Student: A tyrosine sits on a strand in the middle of this site, with a helix on either side. The target is a CheY-like receiver domain from Magnetospirillum, and the binder is a helical miniprotein.

Target: MHTTPLKVIIVDDSIITVKKLTVLMEGLGHQVVATVSNGLDAIEAYRRHQPDLMTMDISLPDMDGMTATARIVAEFPAARIMMVTSHGQERMVIDSLDAGAKGYVLKPVRIEKLSDMIAKIMERAP

Starting binder: EEEEEEEERRRRRRILRLYALFLKRLAEDTRELARLEREGENPEEIERIKENIELLEDWLEQLAYDNNFSEKEIEEIIEEAERQ

The predicted pose of the binder on its target:
């Protein structure tokens, strides 16, 4: 698996998803430095922690995740944000390119797919 | 066992739909890039489209690798995209 530890923020309003992603990230050797459940908190957490990677759920209670992504990328052009998409949201992965996202994973998240996408994202220059 | 196999088939169909969407967007972006380069327009938009093309190519490659799409599945997707 990937051997370089990353600082990760998880953005999702589902407690079950946050717990699963945390277990998966830690299993891959990464450190989850914050978990937040809405777009405004995601923006603030990015400012505070400046993580290597942020996962962003598309559906958040206060704004859509693409809006949060766009705002973070506008402030931090090097941000590496991976969209987490639910059943039926596949077209929104396309829209996330315009928001500045660098990757995606489909729910339910599988560790091998998560690991592969992280590696792809980190191989690219910010 | 039967339910797990049906779930995997549903996930494969979702992934195939996503692959088709990526192909369509790649074709659109490739045409737009060629147009912008011919017309000498907006260098910032050209660079953004190039970045998106690279992401789409990486994502397509990963999906094809992960799912062992058959030549028939790929041909059908390509034909569908061309009719658009």
């Amino acid at each position: 698996m990937h051997t370089t530890p990353l600082k990760v923020i998880i953005v999702d309003d589902s407690i079950i998803t946050v717990k699963k992603l945390t277990v998966l990230m830690e299993g891959l050797g990464h450190q989850v430095v914050a978990t937040v459940s809405n777009g405004l908190d995601a923006i603030e957490a990015y400012r505070r922690h400046q993580p290597d990677l942020m996962t962003m759920d598309i559906s958040l209670p206060d704004m859509d995740g693409m809006t949060a992504t766009a705002r973070i990328v506008a402030e931090f052009p090097a941000a590496r944000i991976m969209m987490v998409t639910s059943h039926g949201q596949e077209r929104m992965v396309i829209d996330s390119l315009d928001a500045g996202a660098k990757g995606y994973v489909l729910k339910p998240v599988r560790i091998e797919k998560l690991s592969d996408m992280i590696a792809k994202i980190m191989e690219r220059a910010p | 066992e039967e339910e797990e196999e049906e779930e995997e088939r549903r996930r494969r169909r979702r992934i195939l739909r996503l692959y088709a969407l990526f192909l369509k967007r790649l074709a659109e972006d490739t045409r737009e890039l060629a147009r912008l380069e011919r017309e000498g327009e907006n260098p910032e938009e050209i660079e953004r489209i190039k970045e998106n093309i690279e992401l789409l190519e990486d994502w397509l490659e990963q999906l094809a690798y992960d799912n062992n799409f058959s030549e028939k599945e790929i041909e059908e997707i390509i034909e569908e995209a061309e009719r658009q």

How do they meet?

Tutor: Every structure and outcome here is a computed estimate, and nothing has been measured. That tyrosine is the target's Tyr104, which forms a hydrophobic patch with Val93, Ile94 and Leu97. The binder covers it with Leu18, Leu21 and Phe22 from its first helix and Leu55, Leu56 and Trp59 from its second. Salt bridges line the rim. In what follows, residues numbered 85 and above are the target's, and lower numbers are the binder's.

Student: Taking this binder as the parent sequence, suppose someone swaps in Arg17Gln and Leu55Met. Is that an upgrade?

Tutor: No, a predicted downgrade. Arg17 has no steady contact, while Leu55 rests against Leu97, Lys102 and Arg124. The variant has no reliable placement on the target. Flexible methionine may fill that spot less well than leucine, but the two changes can't be separated.

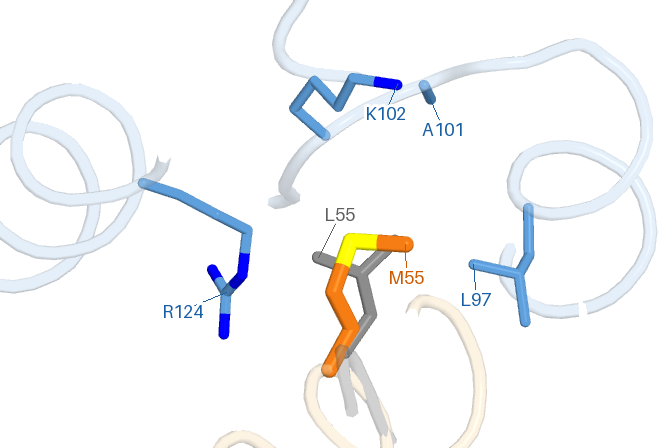
Leu55Met near Leu97, Lys102 and Arg124, with the old side chain gray, the new one orange and target residues blue. Each close-up shows one of several predicted models, with close polar atoms joined by dashes; the discussion ignores those that don't recur across predictions.

Student: Is the effect of Arg14His with Ile15Asp positive, negative or null?

Tutor: Positive, by prediction. Arg14 lies against His87, pairs with Glu90 and hydrogen-bonds to the Lys107 backbone. His14 gives up those polar links and nestles among His87, Glu90 and Leu106, where a compact ring may fit better. Ile15 only grazes Leu106, and Asp15 has no steady partner. Both changes join the parent sequence.

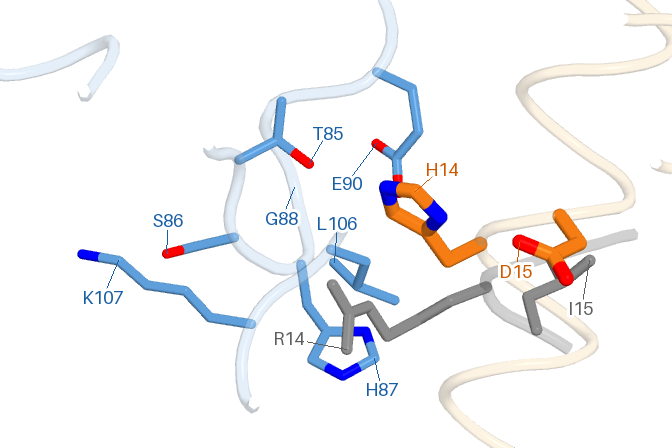
Arg14His and Ile15Asp near the target's His87, Glu90, Leu106 and Lys107.

Student: What's the likely effect of Phe22Asn with Leu63His?

Tutor: Likely a large loss in binding. Phe22 covers Val93, Ile94 and Tyr104, whereas Leu63 just brushes Tyr104. No dependable pose emerges for the variant, plausibly because small, polar asparagine is a poor cover for a greasy patch.

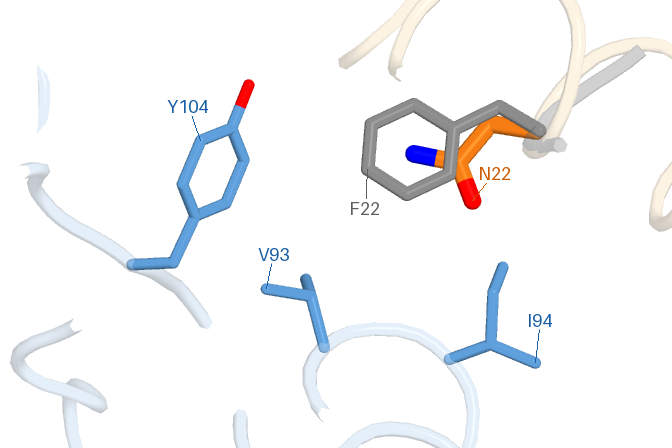
Phe22Asn near Val93, Ile94 and Tyr104, with the variant laid onto the parent's pose.

Student: Is binding preserved, improved or reduced following Arg17Lys and Trp59Arg?

Tutor: Sharply reduced, in the prediction. In the parent sequence, Arg17 now leans on Glu90, and Trp59 spreads over Leu97, Lys102, Gly103 and Tyr104. Neither replacement keeps a steady contact, and the binder sits differently. Trading a broad aromatic ring for a charge at the center is the likelier cause.

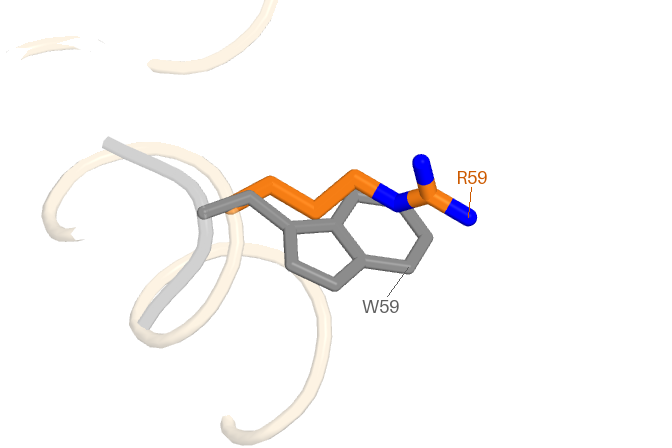
Trp59Arg with the old binder laid onto the new pose, and no target residue close enough to draw.

Student: If the parent sequence acquires Arg11Glu and Asn68Gly, which way does binding move?

Tutor: Downward, most likely. Arg11 touches Leu106 and hydrogen-bonds to the Pro108 backbone, but lies close to the like charge of Arg110. Glu11 forms a salt bridge with Arg110 instead. Meanwhile, the Glu8–Arg110 and Asp66–Lys113 bridges vanish, and Asp15 pairs with Lys113. Loop position 68 has no steady contact either way. With such mixed trades, the contacts don't settle which change is responsible.

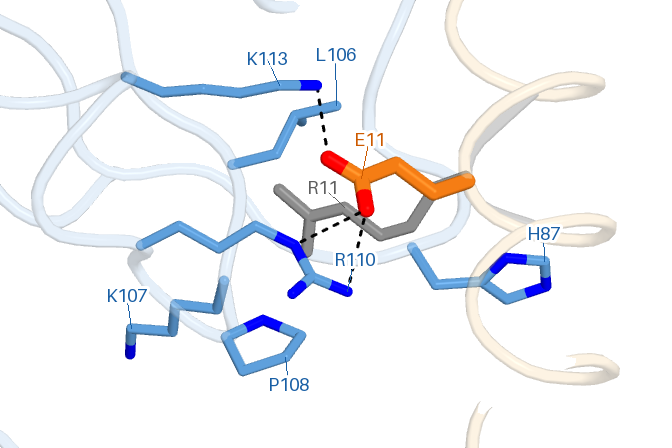
Arg11Glu near the target's Leu106, Pro108, Arg110 and Lys113.

Student: Would Glu7Asp with Leu55Phe be an upgrade?

Tutor: No, a steep downgrade is predicted. The shorter Asp7 loses the hydrogen bond that Glu7 makes to His87. Phe55 keeps leucine's neighbors, Leu97, Lys102 and Arg124, though its ring may fit them awkwardly. Either change could be at fault.

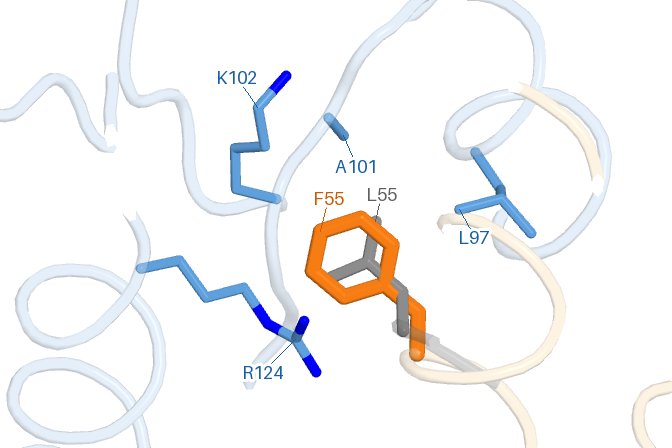
Leu55Phe beside the target's Leu97, Lys102 and Arg124.

Student: What about Glu8Asp with Leu63Ala: positive, negative or null?

Tutor: Null, as modelled. Asp8 keeps the salt bridge to Arg110, and Ala63 skims Tyr104 much as leucine does. Some contacts shift elsewhere, but neither position seems to need the longer side chain. The parent sequence stays as it is.

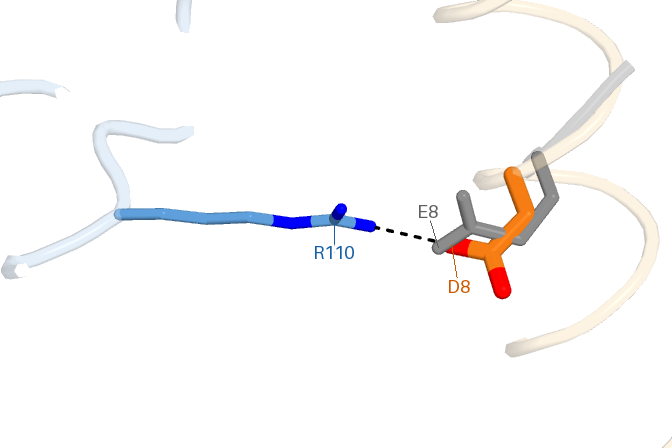
Glu8Asp beside the target's Arg110.

Student: What should I expect from Arg11His with Arg48Glu?

Tutor: Likely a large loss in binding. His11 touches His87 but gives up arginine's contacts with Leu106, Pro108 and Arg110, and the Glu8–Arg110 bridge goes too. Arg48 is only at the edge of Asp98, and Glu48 has no steady contact. Leaving Arg110 unpaired may hurt, as may putting an acid near Asp98.

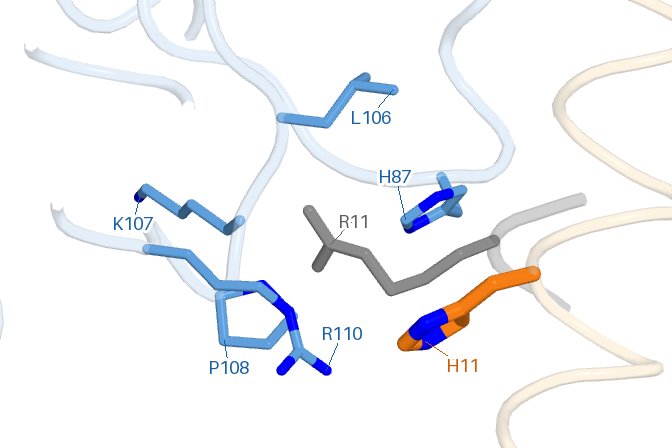
Arg11His near the target's His87, Leu106, Pro108 and Arg110.

Student: Do Glu54Lys and Asp66Ala preserve, improve or reduce binding?

Tutor: They are expected to reduce it. Glu54 holds Arg124 through a salt bridge and a backbone hydrogen bond, and Asp66 pairs with Lys113. Both replacements make only glancing contact. This basic rim presumably misses its partners, and Lys54 brings a like charge toward Arg124.

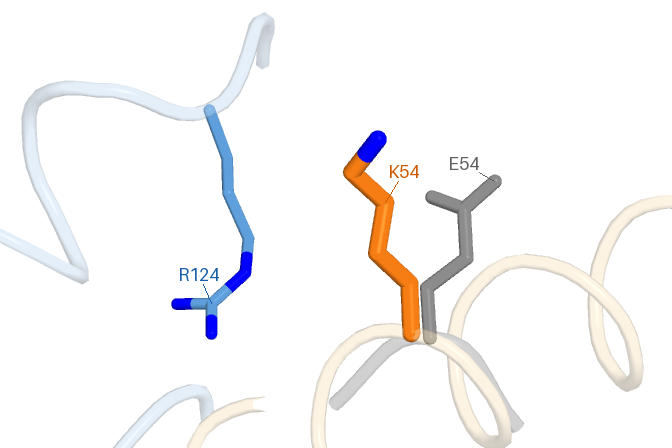
Glu54Lys beside the target's Arg124.

Student: Which direction would Arg11Lys with Leu18Tyr take binding?

Tutor: Far downward, most likely. Leu18 is tucked against Glu90, Val93 and Tyr104, and Arg11 reaches the Pro108 loop. The variant finds no convincing pose. Tyrosine may be too bulky for that enclosed spot, though Lys11 could contribute.

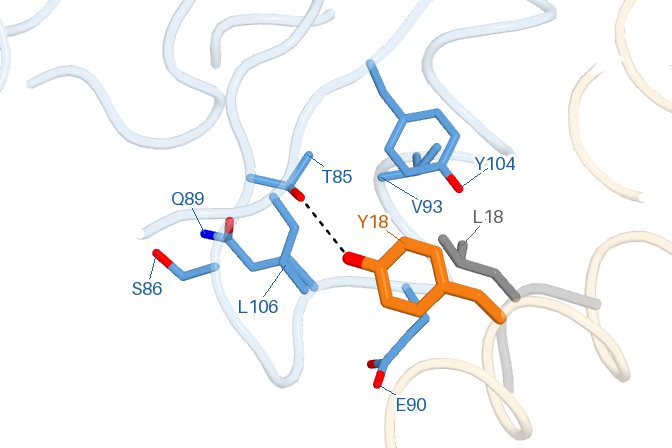
Leu18Tyr among the target's Glu90, Val93, Tyr104 and Leu106.

Student: Suppose Glu54Ala and Trp59Val go in. Is that an upgrade?

Tutor: No, a major predicted downgrade, with no trustworthy placement. Alanine can't supply the bridge to Arg124, and valine is too small to span Leu97 to Tyr104 as tryptophan does. That suggests hydrophobicity alone isn't enough at 59, although neither change is isolated.

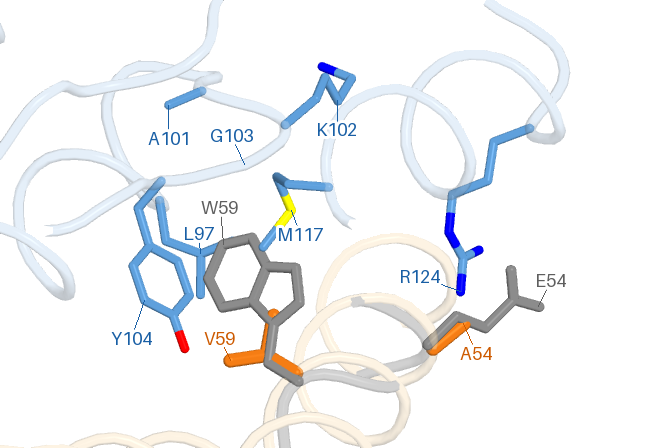
Trp59Val and Glu54Ala near Leu97, Tyr104 and Arg124, with the variant laid onto the parent's pose.

Student: Is the effect of Leu56Ile with Asp58Glu positive, negative or null?

Tutor: The computed effect is negative. Ile56 still touches Leu97, and Glu58 keeps the Arg124 bridge while adding one to Lys120. Phe22 loses Val93, however, and Arg25 gains Ile94. Central packing may be disturbed, but the contacts offer no clear explanation.

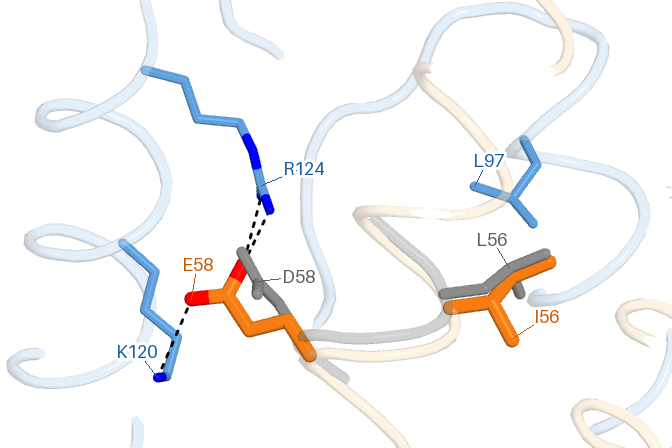
Asp58Glu and Leu56Ile near the target's Leu97, Lys120 and Arg124.

Student: What's the likely effect of Arg48Phe with Leu55Trp?

Tutor: Likely a severe loss in binding, and the variant's position is uncertain. Arg48 hardly meets Asp98, whereas Leu55 sits between Leu97, Lys102 and Arg124. Alongside the methionine and phenylalanine variants, this hints that 55 has little room for longer or bulkier side chains.

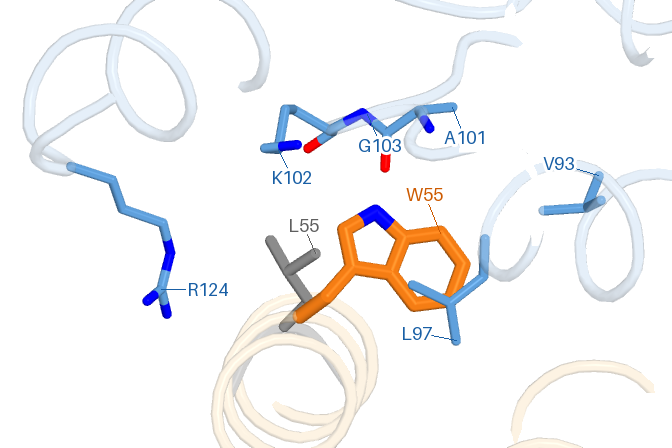
Leu55Trp near Leu97, Lys102 and Arg124, with the variant laid onto the parent's pose.

Student: Is binding preserved, improved or reduced after His14Lys and Asp58Glu?

Tutor: Greatly reduced, the prediction says. Lys14 keeps His87 but loses histidine's packing on Glu90 and Leu106. Nearby, Arg11 lets go of Leu106 and Pro108, and Glu8 of Arg110. Glu58 bridges to Arg124 as aspartate does. The losses cluster around 14, suggesting the ring matters, though Glu58 may share the blame.

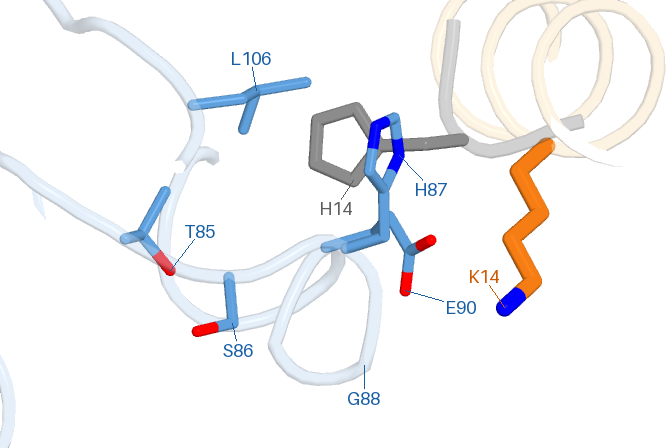
His14Lys near the target's His87, Glu90 and Leu106.

Student: If the parent sequence acquires Gln62Leu and Asp66His, where does binding go?

Tutor: Upward, most likely. Gln62 touches only Lys120, while Leu62 also reaches Asp116 and Met117, plausibly extending the hydrophobic contact. His66 trades aspartate's salt bridge with Lys113 for packing against it and a hydrogen bond to Asp116. Asp58 also picks up a bridge to Lys120. Both changes are carried forward and share the credit.

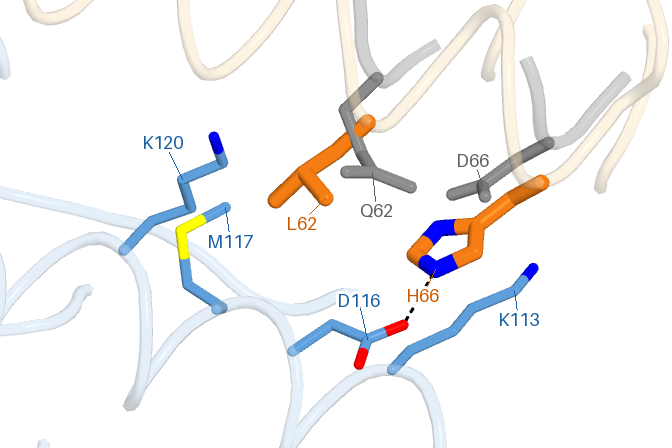
Gln62Leu and Asp66His against the target's Lys113, Asp116, Met117 and Lys120.

Student: Would Arg11Glu with Glu57Lys be an upgrade now?

Tutor: Yes, a predicted upgrade. In this parent sequence, Arg11 lies near the like charges of both Arg110 and Lys113. Glu11 gives up Leu106 and Pro108, touches His87 and takes over the Arg110 bridge from Glu8. His14 gains a hydrogen bond to Glu90. Position 57 has no steady contact before or after. Relieving repulsion may help, but Arg11Glu loses ground in the earlier variant, so the background or accompanying change seems to matter. Both changes are kept.

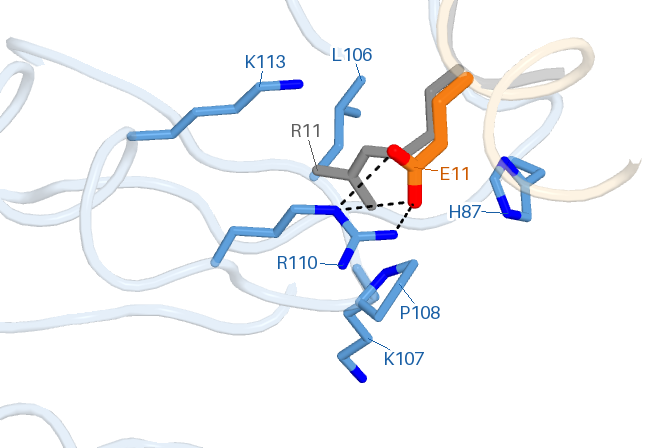
Arg11Glu near the target's His87, Arg110 and Lys113.

Student: And is Leu55Ile with Asn68Gly positive, negative or null?

Tutor: Null, by prediction. Ile55 meets Leu97 and Lys102 just as leucine does, presumably because the two are alike in size and greasiness. Position 68 again has no steady contact. Neither change is kept.

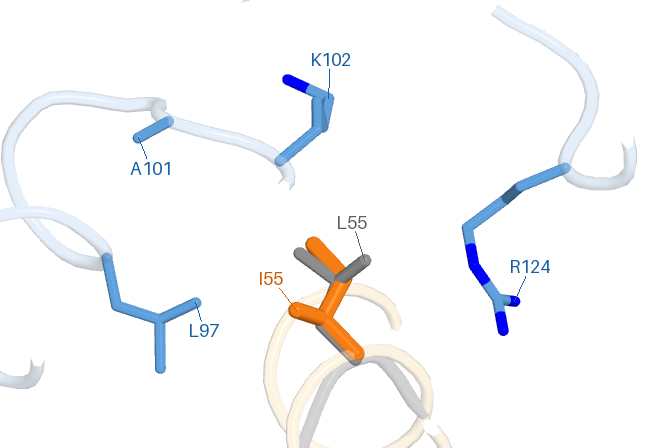
Leu55Ile beside the target's Leu97, Lys102 and Arg124.

Student: Which design comes out best overall?

Tutor: The one carrying Arg11Glu, Arg14His, Ile15Asp, Glu57Lys, Gln62Leu and Asp66His. It is predicted to bind far better than the starting binder, with a confidently modelled interface.

Final binder: EEEEEEEERRERRHDLRLYALFLKRLAEDTRELARLEREGENPEEIERIKENIELLKDWLELLAYHNNFSEKEIEEIIEEAERQ

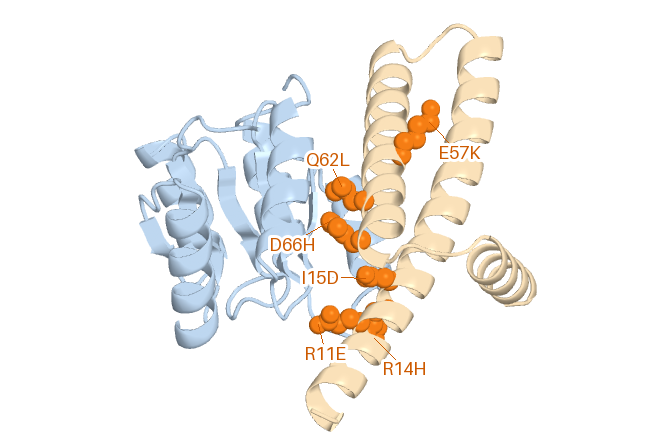
The final complex, with the target pale blue, the binder pale orange and side chains that differ from the start as orange spheres.

Student: So what does this target want from a binder?

Tutor: The predictions favor a close-fitting hydrophobic cover for Val93, Ile94, Leu97 and Tyr104: leucines at 18, 21 and 56, aromatic Phe22 and Trp59, and leucine or isoleucine at 55. At one end they favor compact His14 against His87 and Glu90. At the other, they favor Leu62 on Met117, together with His66 by Lys113 and Asp116.

Around the rim, the best design matches charges. Acids at 11, 15, 51, 54, 58 and 61 meet Arg110, Lys113, Lys102, Arg124 and Lys120, while arginines at 17, 25 and 48 meet Glu90 and Asp98.

Since the changes come in pairs, the cautions are inferences. The predictions argue against polar or small residues at 22 and 59, extra bulk at 18 and 55, lysine at 14, glutamate at 58, and giving up the acid at 54.